Engineer: The target is a CBS domain-containing protein from Actinomycetota: MPFMLAAMATLGEVMTKDVLSVEPSDTIGEAAEKMTSHGVGAVVVSDFGRMIGIFTERDLMRAVAGRVHSSEARVREWMTPDPVTMTEDASVEEAGETMIERGFRHIPVVAGERAVGIVSIRDVAEWRLKER

The starting design is an 86-residue minibinder: QEEKEELLLDFLQFAIKQDEKAFKIQQIWLKNQKEEEEDDDDDDEDFDEFFEEDFNENMNEDDLQEYPDEYLESEEKFFKNRRKPF

The predicted pose of the binder on its target:
């Protein structure tokens, strides 16, 4: 089964295509509400249609641990800027390896400067479980 | 190949635990923040109404401070071990 994992799955096939986004001027409370209500661990941060960052559950936990107020702290202050990205043609295996090597669980999938999806380690694992 | 698969499964297991922690913390944090915003909108000068005793019977301010730290500690511990081979 190992060769089918590398050959068959691309990020375009497994990624979450309904990209949730926020603006850098939005509050972290607004971002957290989107994450919670949609059951996702990350949202893209876009400025004029261009992805400039990702706001993740880890970023939110840092803010909560810092006791910031949700209506005063802004996404730009707490986001991960210039995240590692991949394209739709990249393999699921490559995404999983990158997450492990770089220490994160979400990768924005881009076409040019625009985010077209997000892939998570859960997406990677669900794909592998379906092949078993 | 087998070592890569085991590492990925360990990472998945860790990610599931962290997602569950984060979801719980986020829910409580957002609930507490919304309740404070409603009281602030009333512009109430009586600080007794801002007592979190009634609103924090399930979770208080100390719990919120401790649980995010545990989440962050787990992140650092997990990835420190993975970074050594690099």
């Amino acid at each position: 089964m190992p060769f089918m994992l590398a050959a068959m799955a691309t990020l375009g096939e497994v990624m979450t295509k309904d990209v949730l986004s926020v603006e850098p001027s939005d509050t972290i409370g607004e971002a957290a509400e989107k994450m919670t209500s949609h059951g996702v661990g990350a949202v893209v941060v876009s400025d004029f249609g261009r992805m400039i960052g990702i706001f993740t559950e880890r970023d939110l936990m840092r803010a909560v641990a810092g006791r910031v107020h949700s209506s005063e702290a802004r996404v730009r202050e707490w986001m991960t800027p210039d995240p590692v990205t991949m394209t739709e043609d990249a393999s699921v295996e490559e995404a999983g390896e990158t997450m492990i090597e770089r220490g994160f669980r979400h990768i924005p999938v881009v076409a040019g400067e625009r985010a077209v999806g997000i892939v998570s380690i859960r997406d990677v694992a669900e794909w592998r479980l379906k092949e078993r | 190949q087998e070592e890569k698969e085991e590492l990925l499964l360990d990472f998945l297991q860790f990610a599931i635990k962290q997602d569950e922690k984060a979801f719980k913390i986020q829910q409580i944090w957002l609930k507490n923040q919304k309740e404070e915003e409603e009281d602030d909108d009333d512009d109430d000068e009586d600080f007794d109404e801002f007592f979190e005793e009634d609103f924090n019977e399930n979770m208080n301010e100390d719990d919120l401070q401790e649980y995010p730290d545990e989440y962050l500690e787990s992140e650092e511990k997990f990835f420190k071990n993975r970074r050594k081979p690099f």

What is the site like?

Analyst: It is mostly helical. The target offers hydrophobic side chains such as Met61, Val64, Ile100 and Ile121, among charged ones such as Glu57, Arg58 and Arg105. All structures and changes in binding here are computed, with none measured. The starting design, our first template, has no reliable placement on the target.

Engineer: The first step pairs L30D, in the binder's first helix, with E37R in the following loop. What happens?

Analyst: With no dependable contacts to assign to either old residue, the pair is predicted to bind worse. The placement stays uncertain, and both mutations are dropped.

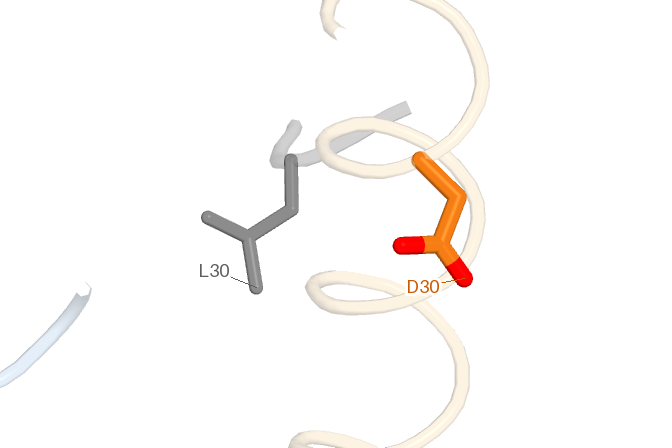
The L30D site, with no target residue near enough to draw; close-ups show old side chains in gray, new ones in orange and target residues in blue. Dashes in these pictures mark polar contacts in a single prediction; the text follows the consensus of the predictions, so the two can differ.

Engineer: What about W29L, in the same helix?

Analyst: Trp29 has no known partner in this template. The modelled interface deteriorates, and leucine's smaller surface may matter, though no contacts support that.

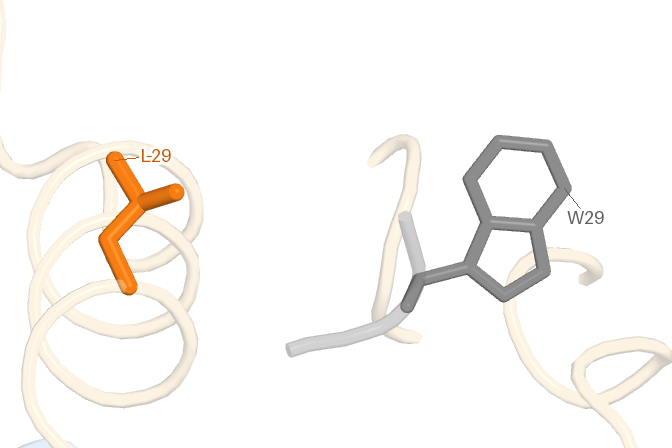
The W29L site, with no target residue within drawing range.

Engineer: Suppose we combine E5D and L8K in that helix with E37N in the loop.

Analyst: None of the original residues has a defined contact. This variant is predicted to bind worse and remains unplaced, so no single mutation can be blamed.

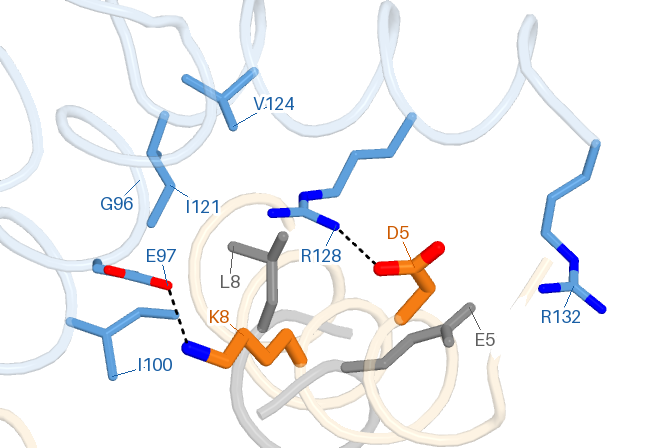
L8K and E5D, near target Glu97, Ile100, Ile121, Arg128 and Arg132.

Engineer: And L8F alone?

Analyst: Leu8's partners are still unknown. With the larger aromatic side chain, the modelled interface deteriorates, and there is no trustworthy geometry to explain it.

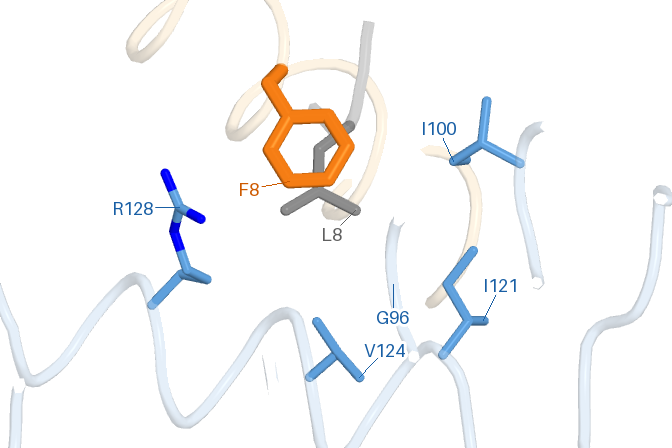
L8F, near target Ile100, Ile121, Val124 and Arg128.

Engineer: How do L64M and Y71F fare, in the third helix?

Analyst: Neither Leu64 nor Tyr71 has an established contact. Adding flexibility at one and removing a hydroxyl from the other gives a design predicted to bind worse, still unplaced.

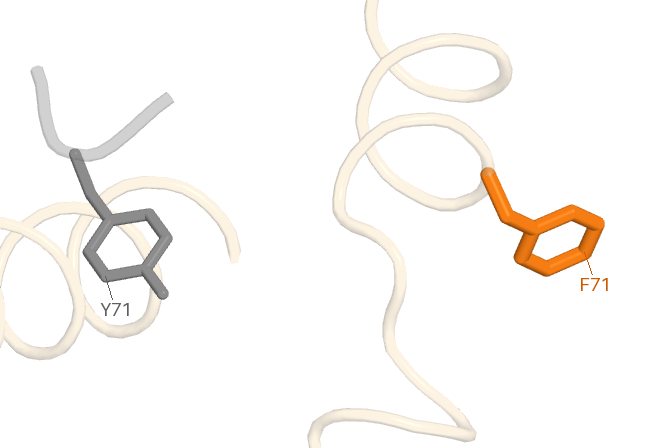
The Y71F site, with no target residue close enough to show.

Engineer: Back in the first helix, what does Q33E do?

Analyst: It swaps a neutral amide, with no assigned partner, for an acid. The modelled interface deteriorates. Glutamate cannot donate side-chain hydrogen bonds as glutamine can, but without a credible pose that explanation is speculative.

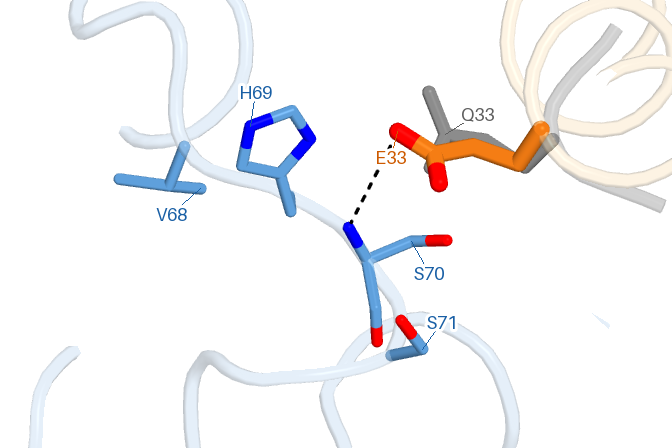
Q33E, near target Val68, His69, Ser70 and Ser71.

Engineer: What if it is Q33H, together with E5D?

Analyst: From the same unplaced Gln33 and Glu5, this too is predicted to bind worse. No dependable contacts emerge. Histidine can donate hydrogen bonds, so donation alone may not be the issue, though E5D clouds the comparison.

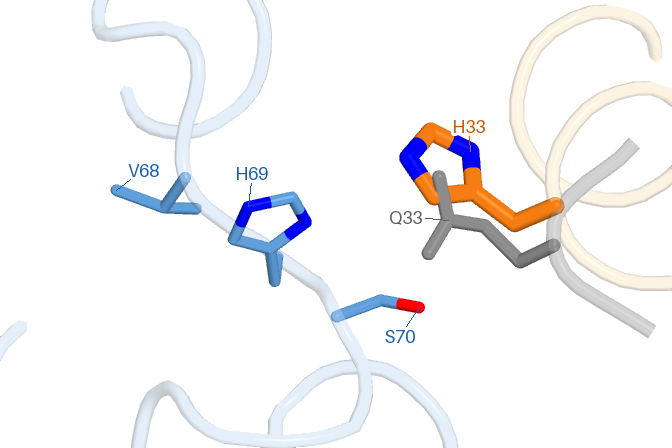
Q33H, near target Val68, His69 and Ser70.

Engineer: How about W29Q?

Analyst: Trp29's contacts remain undefined, and the modelled interface deteriorates without settling. Since both leucine and glutamine fall short, the large ring may be useful.

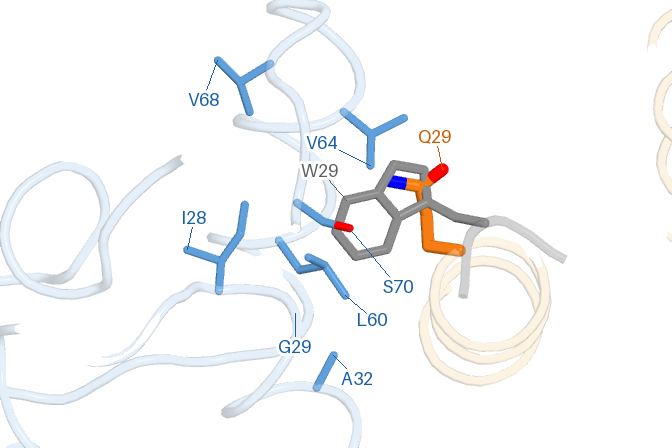
W29Q, near target Ile28, Gly29, Ala32, Leu60, Val64 and Ser70.

Engineer: Take Q18N in the first helix, E36M in the loop and F86M at the C-terminus.

Analyst: No partners can be named for the old residues. The combination is predicted to bind worse, and its uncertain placement leaves the cause open.

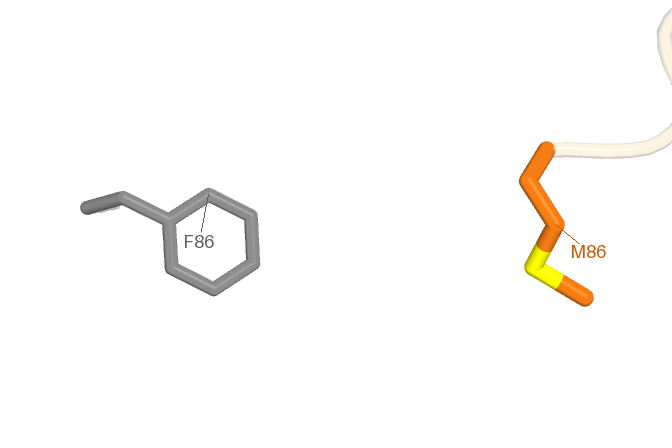
The F86M site, with no target residue near enough to draw.

Engineer: What follows from L12I?

Analyst: Leu12, in the first helix, has no defined contact either. The modelled interface deteriorates and stays uncertain. Isoleucine's branching near the backbone suits helices less well, which might contribute.

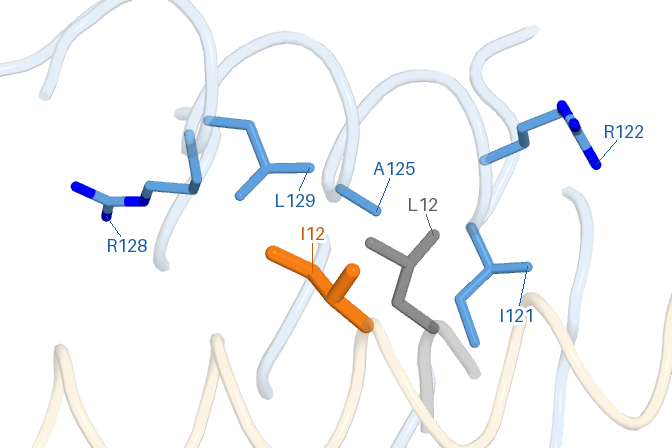
L12I, near target Ile121, Arg122, Ala125, Arg128 and Leu129.

Engineer: And D19H, further along that helix?

Analyst: Asp19 has no known partner in our template, still the starting design. The variant is predicted to bind better, and it takes up a credible pose. His19 lies against the target's Glu57 and hydrogen-bonds to it. Aspartate would probably repel that glutamate, whereas histidine can donate a bond. This becomes the template.

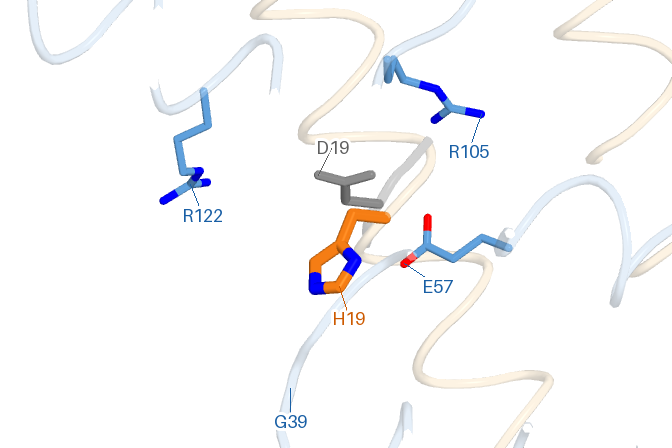
D19H, near target Gly39, Glu57, Arg105 and Arg122.

Engineer: What do F23G and E75A do together?

Analyst: The binder's Phe23 rests on target Thr36, while Glu75, in the third helix, forms a salt bridge with target Arg105. The modelled interface deteriorates sharply, and the reliable pose is lost. Removing the ring, removing the charge or loosening the helix with glycine could each be responsible. We discard both mutations.

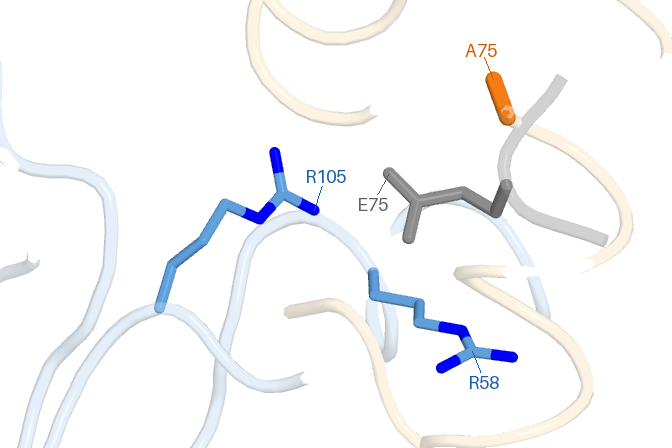
E75A overlaid on the template's pose, beside target Arg58 and Arg105.

Engineer: Consider F11Y in the first helix, with F47Y in the second.

Analyst: Phe11 nestles against the target's Met99, Ile100, Gly103, Phe104, Arg105 and Ile121; Phe47 has no lasting contact. The pair is predicted to bind better and enters the template. Tyr11 keeps most of the packing and hydrogen-bonds to the backbone of Gly103 and Phe104, while Tyr47 still makes no consistent contact. Elsewhere, binder Glu5 forms a salt bridge with Arg132 and Gln65 hydrogen-bonds to Arg67, though Trp29 leaves Ala32. A hydroxyl meeting the target loop's backbone is a plausible cause, but F11Y is not tested alone.

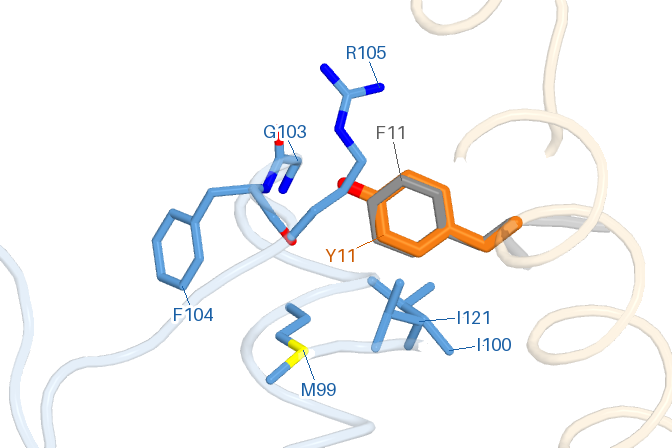
F11Y, among target Met99, Ile100, Gly103, Phe104, Arg105 and Ile121.

Engineer: What about L8F on this template, with I28A in the same helix and Q65S in the third?

Analyst: Leu8 touches the target's Ile100, Ile121, Val124 and Arg128. Ile28 has no regular partner, and Gln65 leans on and hydrogen-bonds to target Arg67. The modelled interface improves, so all three carry forward.

Phe8 keeps leucine's partners and reaches Ala125, Ala28 has no steady partner, and Ser65 only grazes Arg67. Binder Tyr11 gains a hydrogen bond to Met99's backbone, His19 meets Arg122, and Glu75 meets Arg58. Meanwhile, Leu12 loses Arg122 and Tyr71 loses its hydrogen bond to Arg105. The ring may fill the hydrophobic patch more fully, but L8F alone was unfavorable in the starting design. Either its value depends on context or its companions supply the gain.

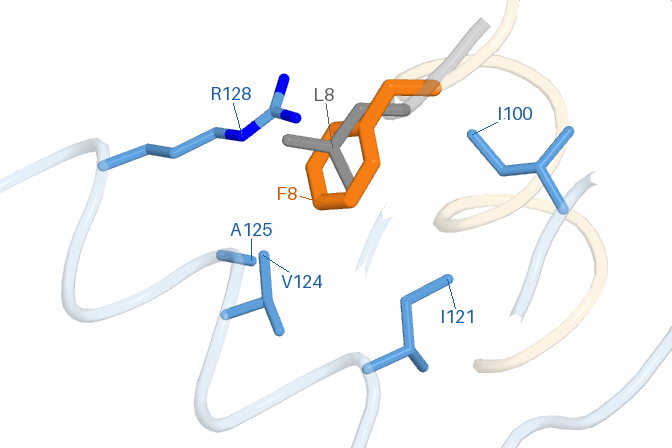
L8F, against target Ile100, Ile121, Val124, Ala125 and Arg128.

Engineer: How does Q27I fare?

Analyst: Gln27, in the first helix, lies against target Thr36. The variant is predicted to bind far worse and no longer holds a reliable pose, so we keep glutamine. A branched, nonpolar residue may suit this polar neighbor poorly, though that one contact hardly explains so large a loss.

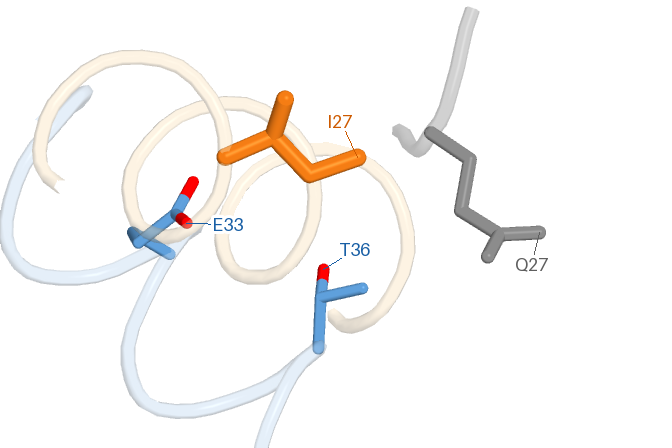
Q27I overlaid on the template's pose, near target Glu33 and Thr36.

Engineer: And P68A, in the third helix?

Analyst: Pro68 sits on the target's Val64 and Ala65. With alanine the modelled interface improves, giving a new template. Ala68 retains those contacts and adds Met61. Nearby, binder Glu61 meets Arg67, Asp62 forms a salt bridge with it, and Ser65 hydrogen-bonds to Ala65's backbone, although Tyr11 loses its bond to Met99. Alanine restores the backbone NH that proline lacks, which may let this helix settle against the target.

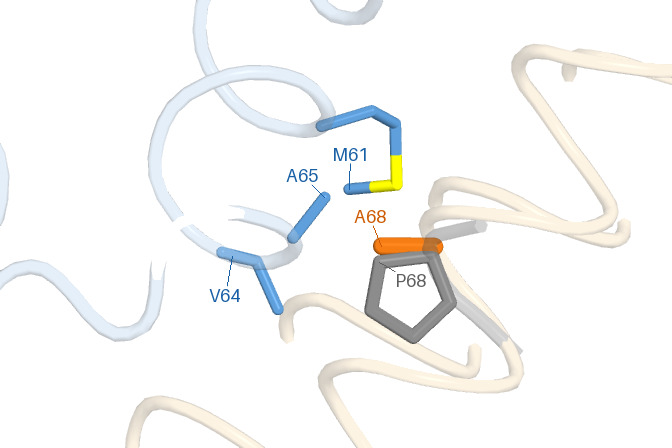
P68A, against target Met61, Val64 and Ala65.

Engineer: What does F86L do?

Analyst: The terminal Phe86 has no persistent target contact. Predicted binding is essentially unchanged. Leucine finds no partner either, suggesting this position lies outside the interface, and the template keeps phenylalanine.

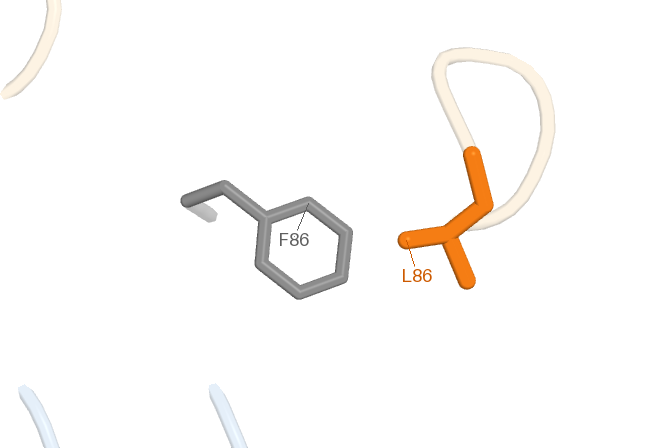
The F86L site, with no target residue within drawing range.

Engineer: Which design comes out best?

Analyst: The one carrying L8F, F11Y, D19H, I28A, F47Y, Q65S and P68A. It is predicted to bind far better than the start, with a confidently modelled interface. Its sequence is: QEEKEELFLDYLQFAIKQHEKAFKIQQAWLKNQKEEEEDDDDDDEDYDEFFEEDFNENMNEDDLSEYADEYLESEEKFFKNRRKPF

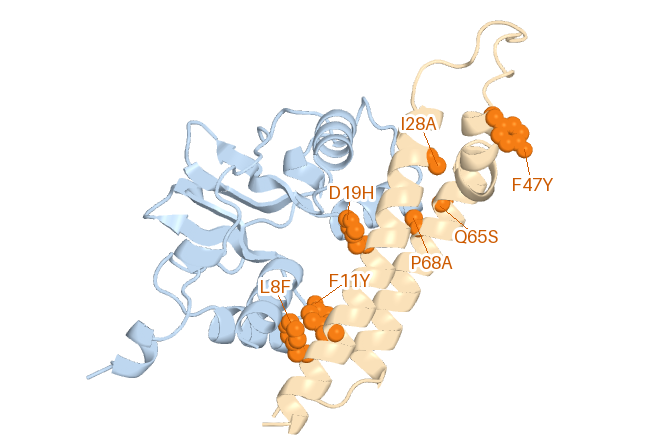
The final complex, with the target pale blue, the binder pale orange and side chains that differ from the start as orange spheres.

Engineer: So what does this target want from a binder?

Analyst: The predictions favor an interface carried by the binder's first and third helices. In the first, Phe8, Tyr11 and Leu12 cover the hydrophobic patch around target Ile121, with tyrosine also bonding to the loop backbone. Position 19 favors histidine, a hydrogen-bond donor, opposite Glu57. Phe23, Gln26 and Gln27 meet Thr36, the large ring of Trp29 covers Ile28, Leu60 and Val64, and Gln33 hydrogen-bonds to Ser70.

In the third helix, small Ala68 and bulkier Tyr71 and Leu72 pack around target Met61. Complementary charges complete the interface: binder Glu5 with Arg132, Asp62 with Arg67, Glu75 with Arg58 and Arg105, Lys4 with Glu97, and Lys34 with Glu33. Many of these roles rest on modelled contacts without individual tests.

The predictions argue against aspartate at binder position 19, isoleucine at 27, proline at 68, and stripping the side chains from 23 and 75 together. More tentatively, since those variants have no reliable pose, they favor leaving Leu12, Trp29 and Gln33 as they are.